User: The target is a helix-turn-helix transcriptional regulator from Phascolarctobacterium succinatutens.

Target sequence: SLLDCLISLLLYDRIRARREELNMSQEELAKRLGYKSRSTIAKIESGENDITQSKIVAFAKALGVKPAYLMGWKDAPAPPSLSPSKKKHT

Starting minibinder: SRERRILEEQIRLARRAMRRVRRNRSARSLIRRILRLIIELRRDSSYRESADIMITLARMFLRTNSKKTMIKIITVLAEMAKRLLAAQ

The two are predicted to dock like this:
Amino acid sequence: SLLDCLISLLLYDRIRARREELNMSQEELAKRLGYKSRSTIAKIESGENDITQSKIVAFAKALGVKPAYLMGWKDAPAPPSLSPSKKKHT
Amino acid sequence: SRERRILEEQIRLARRAMRRVRRNRSARSLIRRILRLIIELRRDSSYRESADIMITLARMFLRTNSKKTMIKIITVLAEMAKRLLAAQ
Repeated sequence: SLLDCLISLLLYDRIRARREELNMSQEELAKRLGYKSRSTIAKIESGENDITQSKIVAFAKALGVKPAYLMGWKDAPAPPSLSPSKKKHT
Repeated sequence: SRERRILEEQIRLARRAMRRVRRNRSARSLIRRILRLIIELRRDSSYRESADIMITLARMFLRTNSKKTMIKIITVLAEMAKRLLAAQ
């Protein structure tokens, strides 16, 4: 349960971080996923709304990464461009 | 040790933050205090990875309007501190 909470919270942050890395707005991500409002993305990224496992795959596709990358699995390859390296950009 | 004192204070502040959230009161100042403690803890390389996770969660707390998510974050912050303390 604690691990499930941590995994979910980190997933939501990885979605936000990858979207920002791509310079993609919440509205654009919402459109790619078939949501009517950018507020749906805002609530997911802030942890207000949970997402199902099937939605993780859709998010990964929209963000140009594999689902394993969003889940934080050690063996998941980083995307080739704009890779979220361990070094900070700011 | 200083790291032990930091972790103990983090747990104390997390308990206070939980009481405020359950009473529908702002816990933002308490989370900012926890964040400052985690940043200090991060200076020790043996805690750096755990501190980075906790910083991410504290920042998420400050972004969310969800009481459910606030409770989840505070719970994880307290439990991570307890596990780090026990590992000493």

Advisor: Every structure and binding outcome here is a prediction, and none comes from measurement.

User: In the first round, what consequence do the binder mutations Asn24→Pro, Met60→Arg and Met70→Lys have for binding?

Advisor: Predicted binding becomes far weaker, with no reliable bound arrangement, so the starting design remains the current lead. Loop residue Asn24 and helix 4 residue Met70 have no lasting target contacts, but Met60 in helix 3 rests against the target's Leu9, Tyr12 and Asp13. A charge in that partly hydrophobic patch is a plausible cause, though the three mutations cannot be separated.

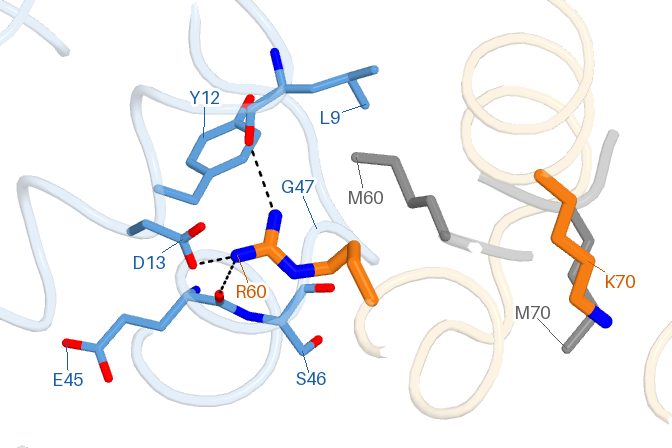
Met60→Arg and Met70→Lys, with old side chains gray, new ones orange, and target residues including Leu9, Tyr12 and Asp13 blue. Only one of the repeated predictions is pictured each time, with dashes for its possible hydrogen bonds; only those that persist from model to model count as bonds in the text.

User: Can Leu57→Arg, Glu79→Ser and Arg83→Lys be regarded as beneficial for engaging the target?

Advisor: No, they are predicted to be highly detrimental, and no credible complex forms. In the current lead, Leu57 in helix 3 meets target Leu9, while in helix 4 Glu79 lies against target Leu2 and Arg83 grazes it. Disrupting a leucine pair with a charge may be costly, as may shortening residue 79.

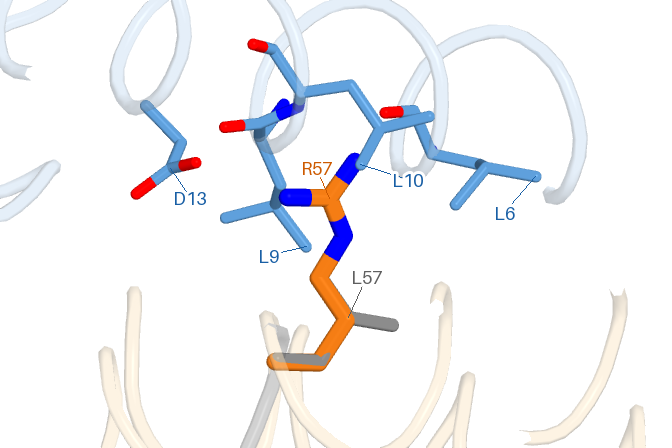
Leu57→Arg, overlaid on the earlier pose, with target Leu6, Leu9, Leu10 and Asp13.

User: Do Thr56→His, Arg63→Trp and Asn65→Arg make this a weaker binder?

Advisor: Yes, far weaker in the prediction, which cannot place it with confidence. Beforehand, Thr56 in helix 3 touches target Asp13, and Arg63 forms a salt bridge with that aspartate while lying against the similarly charged target Arg16. Loop residue Asn65 has no regular partner. Tryptophan cannot keep the bridge, which may explain part of the loss.

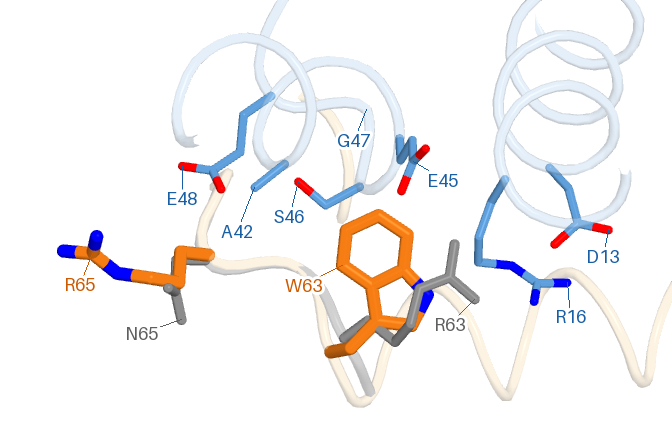
Arg63→Trp and Asn65→Arg, overlaid on the earlier pose, with target residues including Asp13, Arg16 and Ser46.

User: What does Lys72→Ile do to binding?

Advisor: Predicted binding is about unchanged, and the mutation is not kept. Lys72 in helix 4 touches target Cys5 and pairs with target Asp50, and isoleucine keeps only the Cys5 contact. The binder shifts, so its Leu57 reaches target Leu6 and its Thr75 reaches target Leu2, while its Ile73 leaves target Leu9. These gains and losses may cancel out.

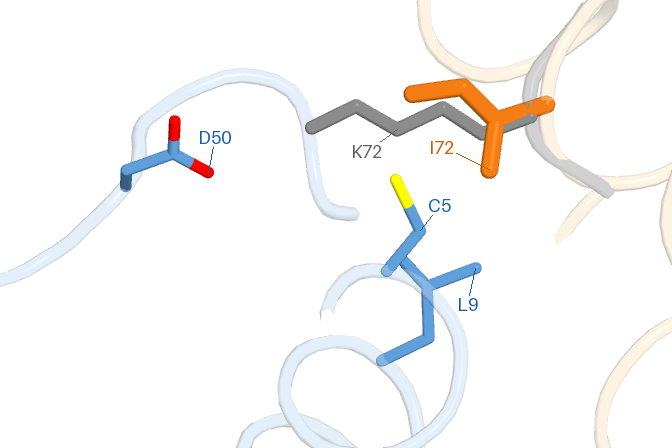
Lys72→Ile with target Cys5, Leu9 and Asp50.

User: Can Ser45→Pro, Ser50→Asn and Ala78→Lys be considered beneficial?

Advisor: Yes, they improve predicted binding, and this variant becomes the current lead. Positions 45 and 50 in helix 3 and 78 in helix 4 make no persistent target contact before or after. Elsewhere, binder Lys68 gains a hydrogen bond to the backbone of target Glu48. The effect seems indirect, and no single mutation can take the credit.

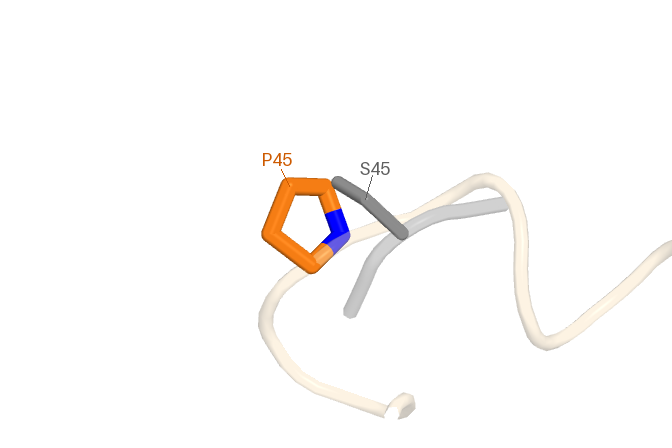
Ser45→Pro, with no target residue near enough to draw.

User: Do Met60→Lys, Arg63→Lys and Arg83→Lys weaken the current lead?

Advisor: Yes, computed binding is much weaker, with no dependable docking. In the current lead, Met60 sits against target Leu9, Tyr12 and Ser46, Arg63 bridges to target Asp13, and Arg83 has no stable contact. Lysine at 60 again brings charge to a hydrophobic patch, and lysine at 63 keeps the charge but lacks arginine's broad, flat end. Either could contribute.

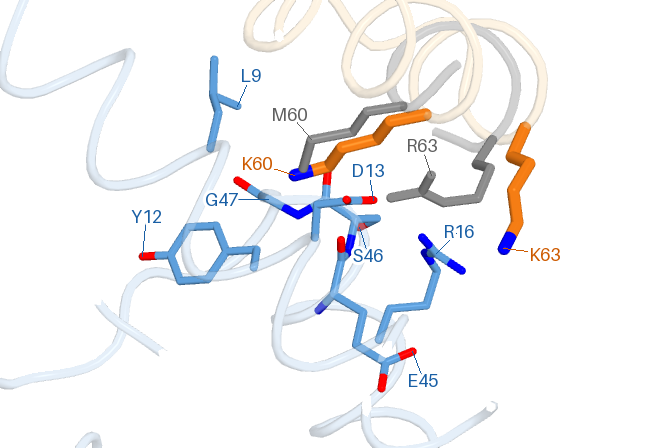
Met60→Lys and Arg63→Lys, overlaid on the earlier pose, with target residues including Leu9, Tyr12, Asp13 and Arg16.

User: What consequence does Lys72→Tyr have?

Advisor: Predicted binding becomes far weaker. Tyrosine touches target Cys5, as lysine does, but the binder moves. Its Met60, Arg63 and Thr64 gain contacts with target Asp13, Glu45 and Ser46, respectively. Meanwhile its Lys68 and Thr69 lose hydrogen bonds to the target backbone, and its Ile73 leaves target Leu9. Since isoleucine is tolerated here in the starting design, the ring's bulk is a likelier problem than the missing charge.

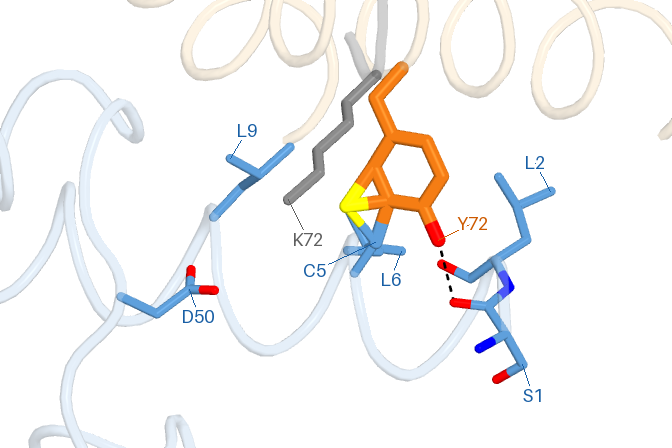
Lys72→Tyr with target residues including Cys5, Leu9 and Asp50.

User: Is Arg63→Ala beneficial for engaging the target?

Advisor: No, it is predicted to be severely detrimental. Alanine gives up both the salt bridge to target Asp13 and the packing against target Arg16, and binder Lys68 loses its hydrogen bond to target Glu48. This round isolates position 63 and suggests that arginine's contacts outweigh any repulsion from Arg16.

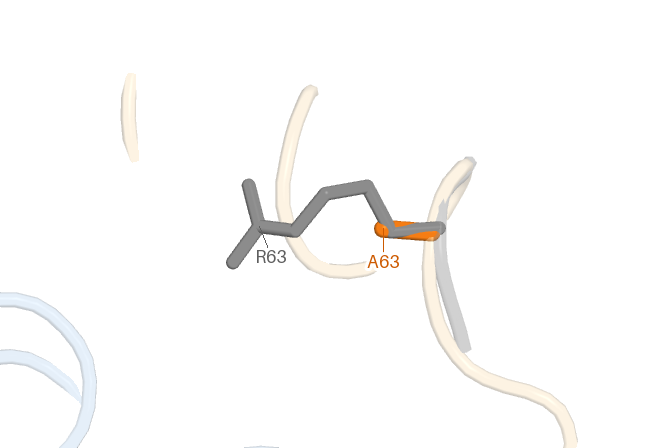
Arg63→Ala, with the old binder overlaid on the new pose and no target residue near enough to draw.

User: Does Thr64→Ile make this a weaker binder?

Advisor: No, a stronger one by prediction, and it joins the current lead. Loop residue Thr64 hydrogen-bonds to the backbone of target Ser46, whereas isoleucine nestles against that serine. The binder repositions, gaining a hydrogen bond from Ser66 to target Glu48, a salt bridge from Lys68 to target Asp50, and packing of Thr69 against target Ser46. Trading a polar contact for a nonpolar one may let the whole loop sit better.

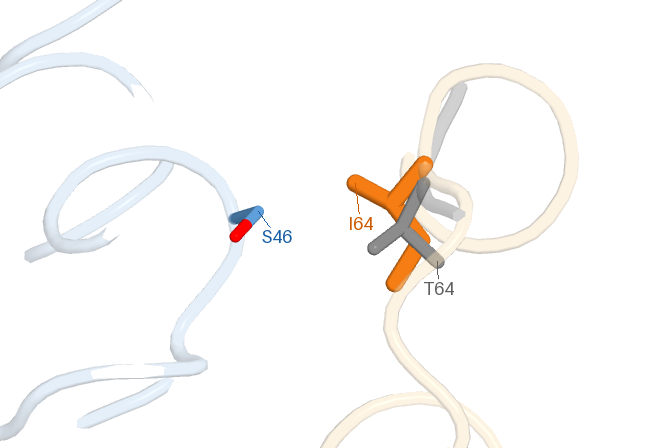
Thr64→Ile with target Ser46, the old binder overlaid on the new pose.

User: How do Glu9→Arg, Ile39→Lys and Asp52→Asn affect binding?

Advisor: Modelled binding is essentially unchanged, so they are not carried forward. These positions, in helices 1, 2 and 3 respectively, hold no consistent target contact in either version. Binder Glu49 gains a salt bridge to target Lys74 while binder Lys68 loses its bridge to target Asp50, possibly an even trade.

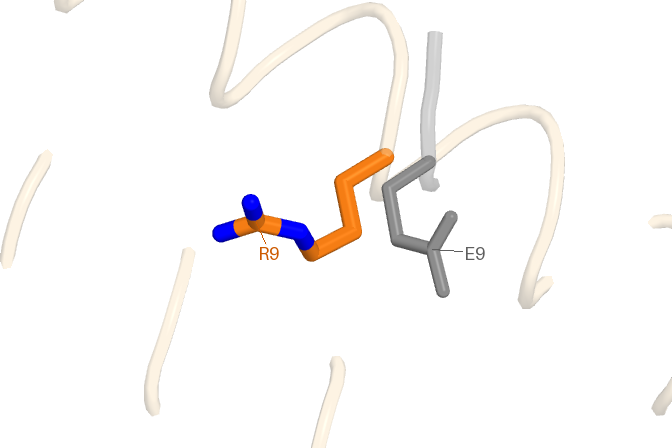
Glu9→Arg, with no target residue near enough to draw.

User: Can Arg63→Asp be regarded as beneficial?

Advisor: No, predicted binding drops sharply. Aspartate keeps neither of arginine's contacts, with target Asp13 and Arg16, and binder Ser66 loses its hydrogen bond to target Glu48. An acid might seem a natural partner for Arg16, but no such pair appears. As with alanine, losing the long, positive side chain probably matters, and repulsion from Asp13 may add to the cost.

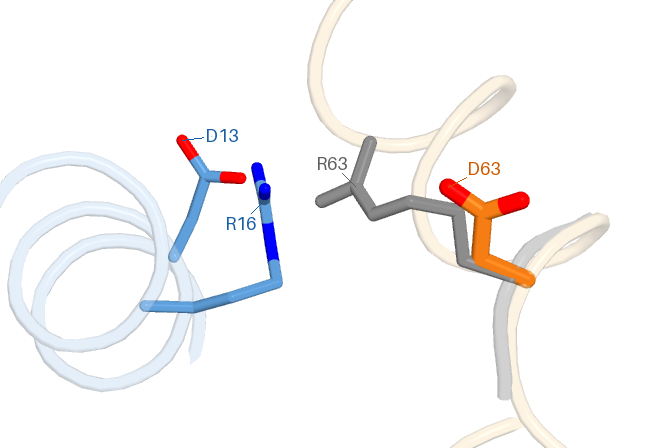
Arg63→Asp with target Asp13 and Arg16.

User: Does Ser66→Thr weaken binding?

Advisor: No, expected binding is about the same, and serine stays. This loop residue still touches target Glu48, but its hydrogen bond moves from there to target Ser46. As the binder shifts, its Tyr47 meets target Pro84, its Lys68 parts from target Asp50, and its Thr69 loses the bond to target Gly47. Keeping a small hydroxyl side chain may allow a comparable alternative fit.

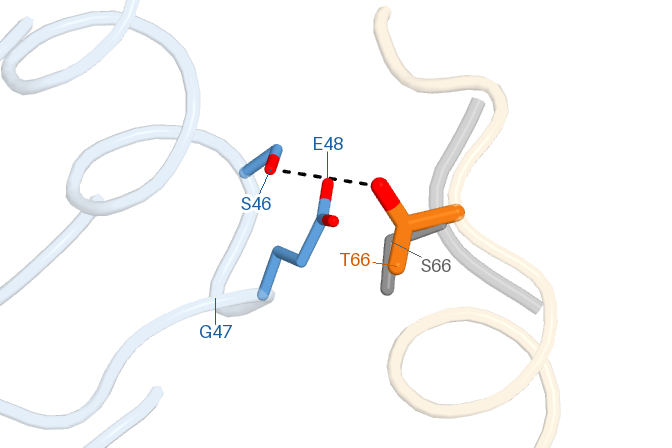
Ser66→Thr with target Ser46, Gly47 and Glu48.

User: What consequence do Leu57→Phe, Met60→Trp and Arg63→Gln have?

Advisor: Predicted binding becomes far weaker, and no convincing complex emerges. In the current lead, Leu57 and Met60 share target Leu9, Met60 also meets target Tyr12, and Arg63 pairs with target Asp13. The aromatic rings may be too large, but neutral glutamine also removes the salt bridge, so crowding is only one possible cause.

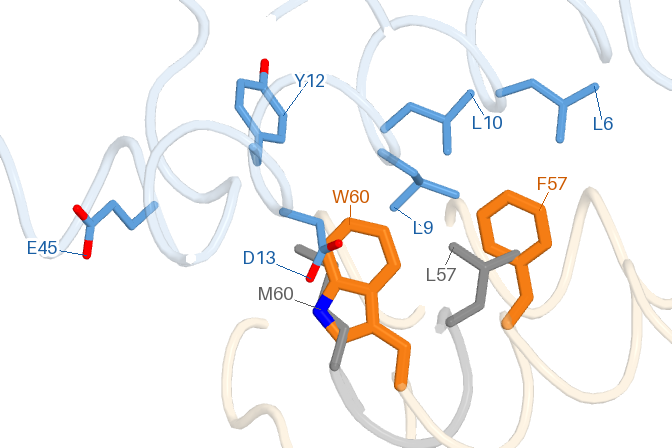
Met60→Trp and Leu57→Phe with target residues including Leu9, Tyr12 and Asp13.

User: Is Thr69→Ser beneficial?

Advisor: No, it is predicted to be inconsequential, and threonine stays. Both side chains at this helix 4 position hydrogen-bond to the backbone of target Ser46 and Gly47. Serine loses the packing against Ser46, and binder Met60 slips off target Tyr12. The hydroxyl appears to matter more than the methyl group.

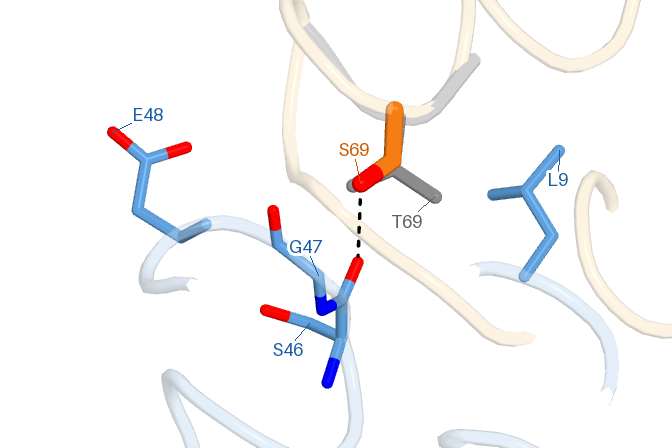
Thr69→Ser with target Leu9, Ser46, Gly47 and Glu48.

User: Does Glu79→Tyr make this a weaker binder?

Advisor: Yes, predicted binding is weaker. Tyrosine lies against target Leu2, as glutamate does, but binder Val76 moves from target Leu2 to Leu6. Binder Lys72 also leaves target Leu9, and binder Lys68 loses its bridge to target Asp50. The replacement may disturb how helix 4 sits.

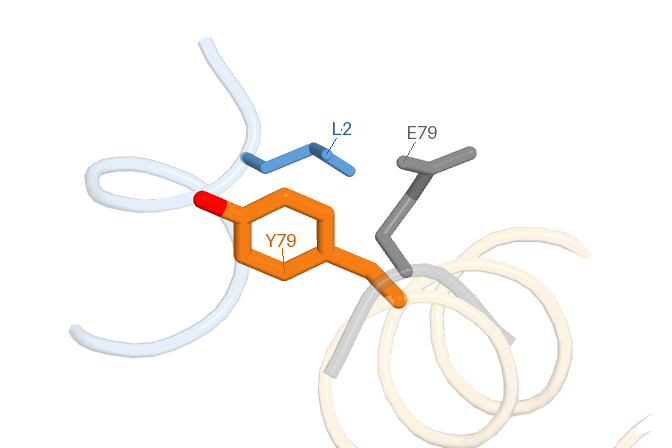
Glu79→Tyr with target Leu2.

User: What does Glu79→Leu do to binding?

Advisor: Computed binding becomes far weaker. Leucine keeps the contact with target Leu2, and the only contact lost is the bridge from binder Lys68 to target Asp50. That bridge also disappears in neutral rounds, so the contacts do not explain this drop. With tyrosine also unfavorable, glutamate's charge or polarity may be useful here.

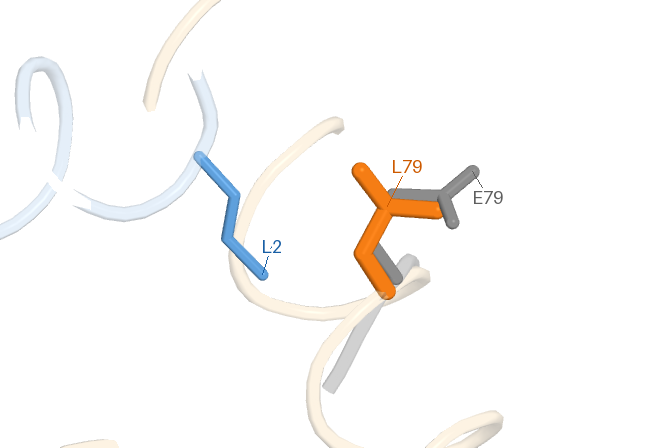
Glu79→Leu with target Leu2.

User: Can Ile53→Trp, Val76→Met and Arg83→Ser be regarded as beneficial?

Advisor: No, they are predicted to be strongly detrimental, leaving the binder's placement uncertain. In the current lead, Ile53 in helix 3 only brushes target Leu6 and Pro77, while Val76 and Arg83 in helix 4 rest on target Leu2. Larger residues at 53 and 76 may crowd the interface, and serine may be too short to reach Leu2, but none is tested alone.

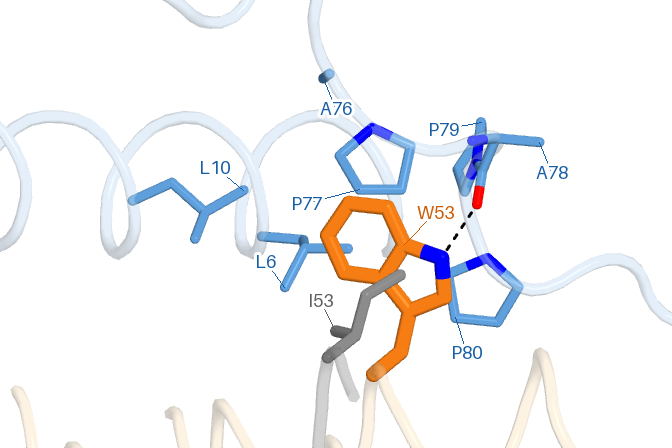
Ile53→Trp with target residues including Leu6, Leu10 and Pro77.

User: Which design is best overall?

Advisor: The one carrying Ser45→Pro, Ser50→Asn, Thr64→Ile and Ala78→Lys. It is predicted to bind far better than the starting design, with a confidently modelled interface.

Final sequence: SRERRILEEQIRLARRAMRRVRRNRSARSLIRRILRLIIELRRDPSYRENADIMITLARMFLRINSKKTMIKIITVLKEMAKRLLAAQ

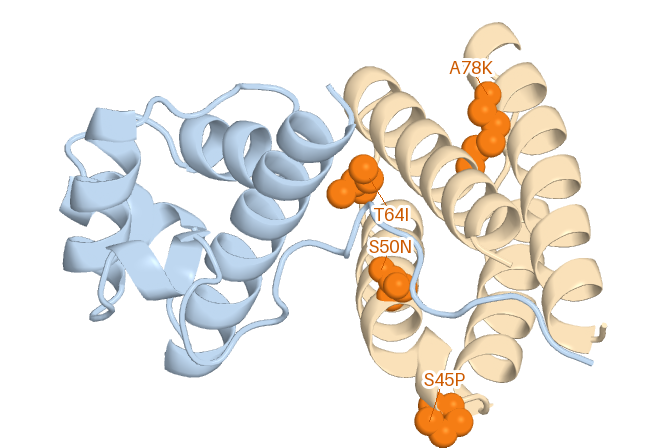
The whole final complex, with the target pale blue, the binder pale orange, and side chains that differ from the start as orange spheres.

User: What does this target want from a binder?

Advisor: The predictions most clearly favor arginine at binder position 63, pairing with target Asp13 and lying along target Arg16. Nearby, they favor keeping Thr56 against that aspartate and the hydrophobic Leu57, Met60 and Ile73 around target Leu9, though none of these is varied alone.

Along the target's stretch from Ser46 to Asp50, they favor isoleucine at binder position 64 and small hydroxyl side chains at 66 and 69. Binder Lys68 and Lys72 pair with target Asp50, although each bridge seems dispensable. Binder Val76, Glu79 and Arg83 cover target Leu2, with glutamate preferred at 79 despite its hydrophobic partner.

The predictions disfavor alanine or aspartate at 63, tyrosine at 72, and tyrosine or leucine at 79. More tentatively, because the evidence comes from combined mutations, they argue against positive charges at 57 and 60 and large aromatic rings at 53, 57 and 60.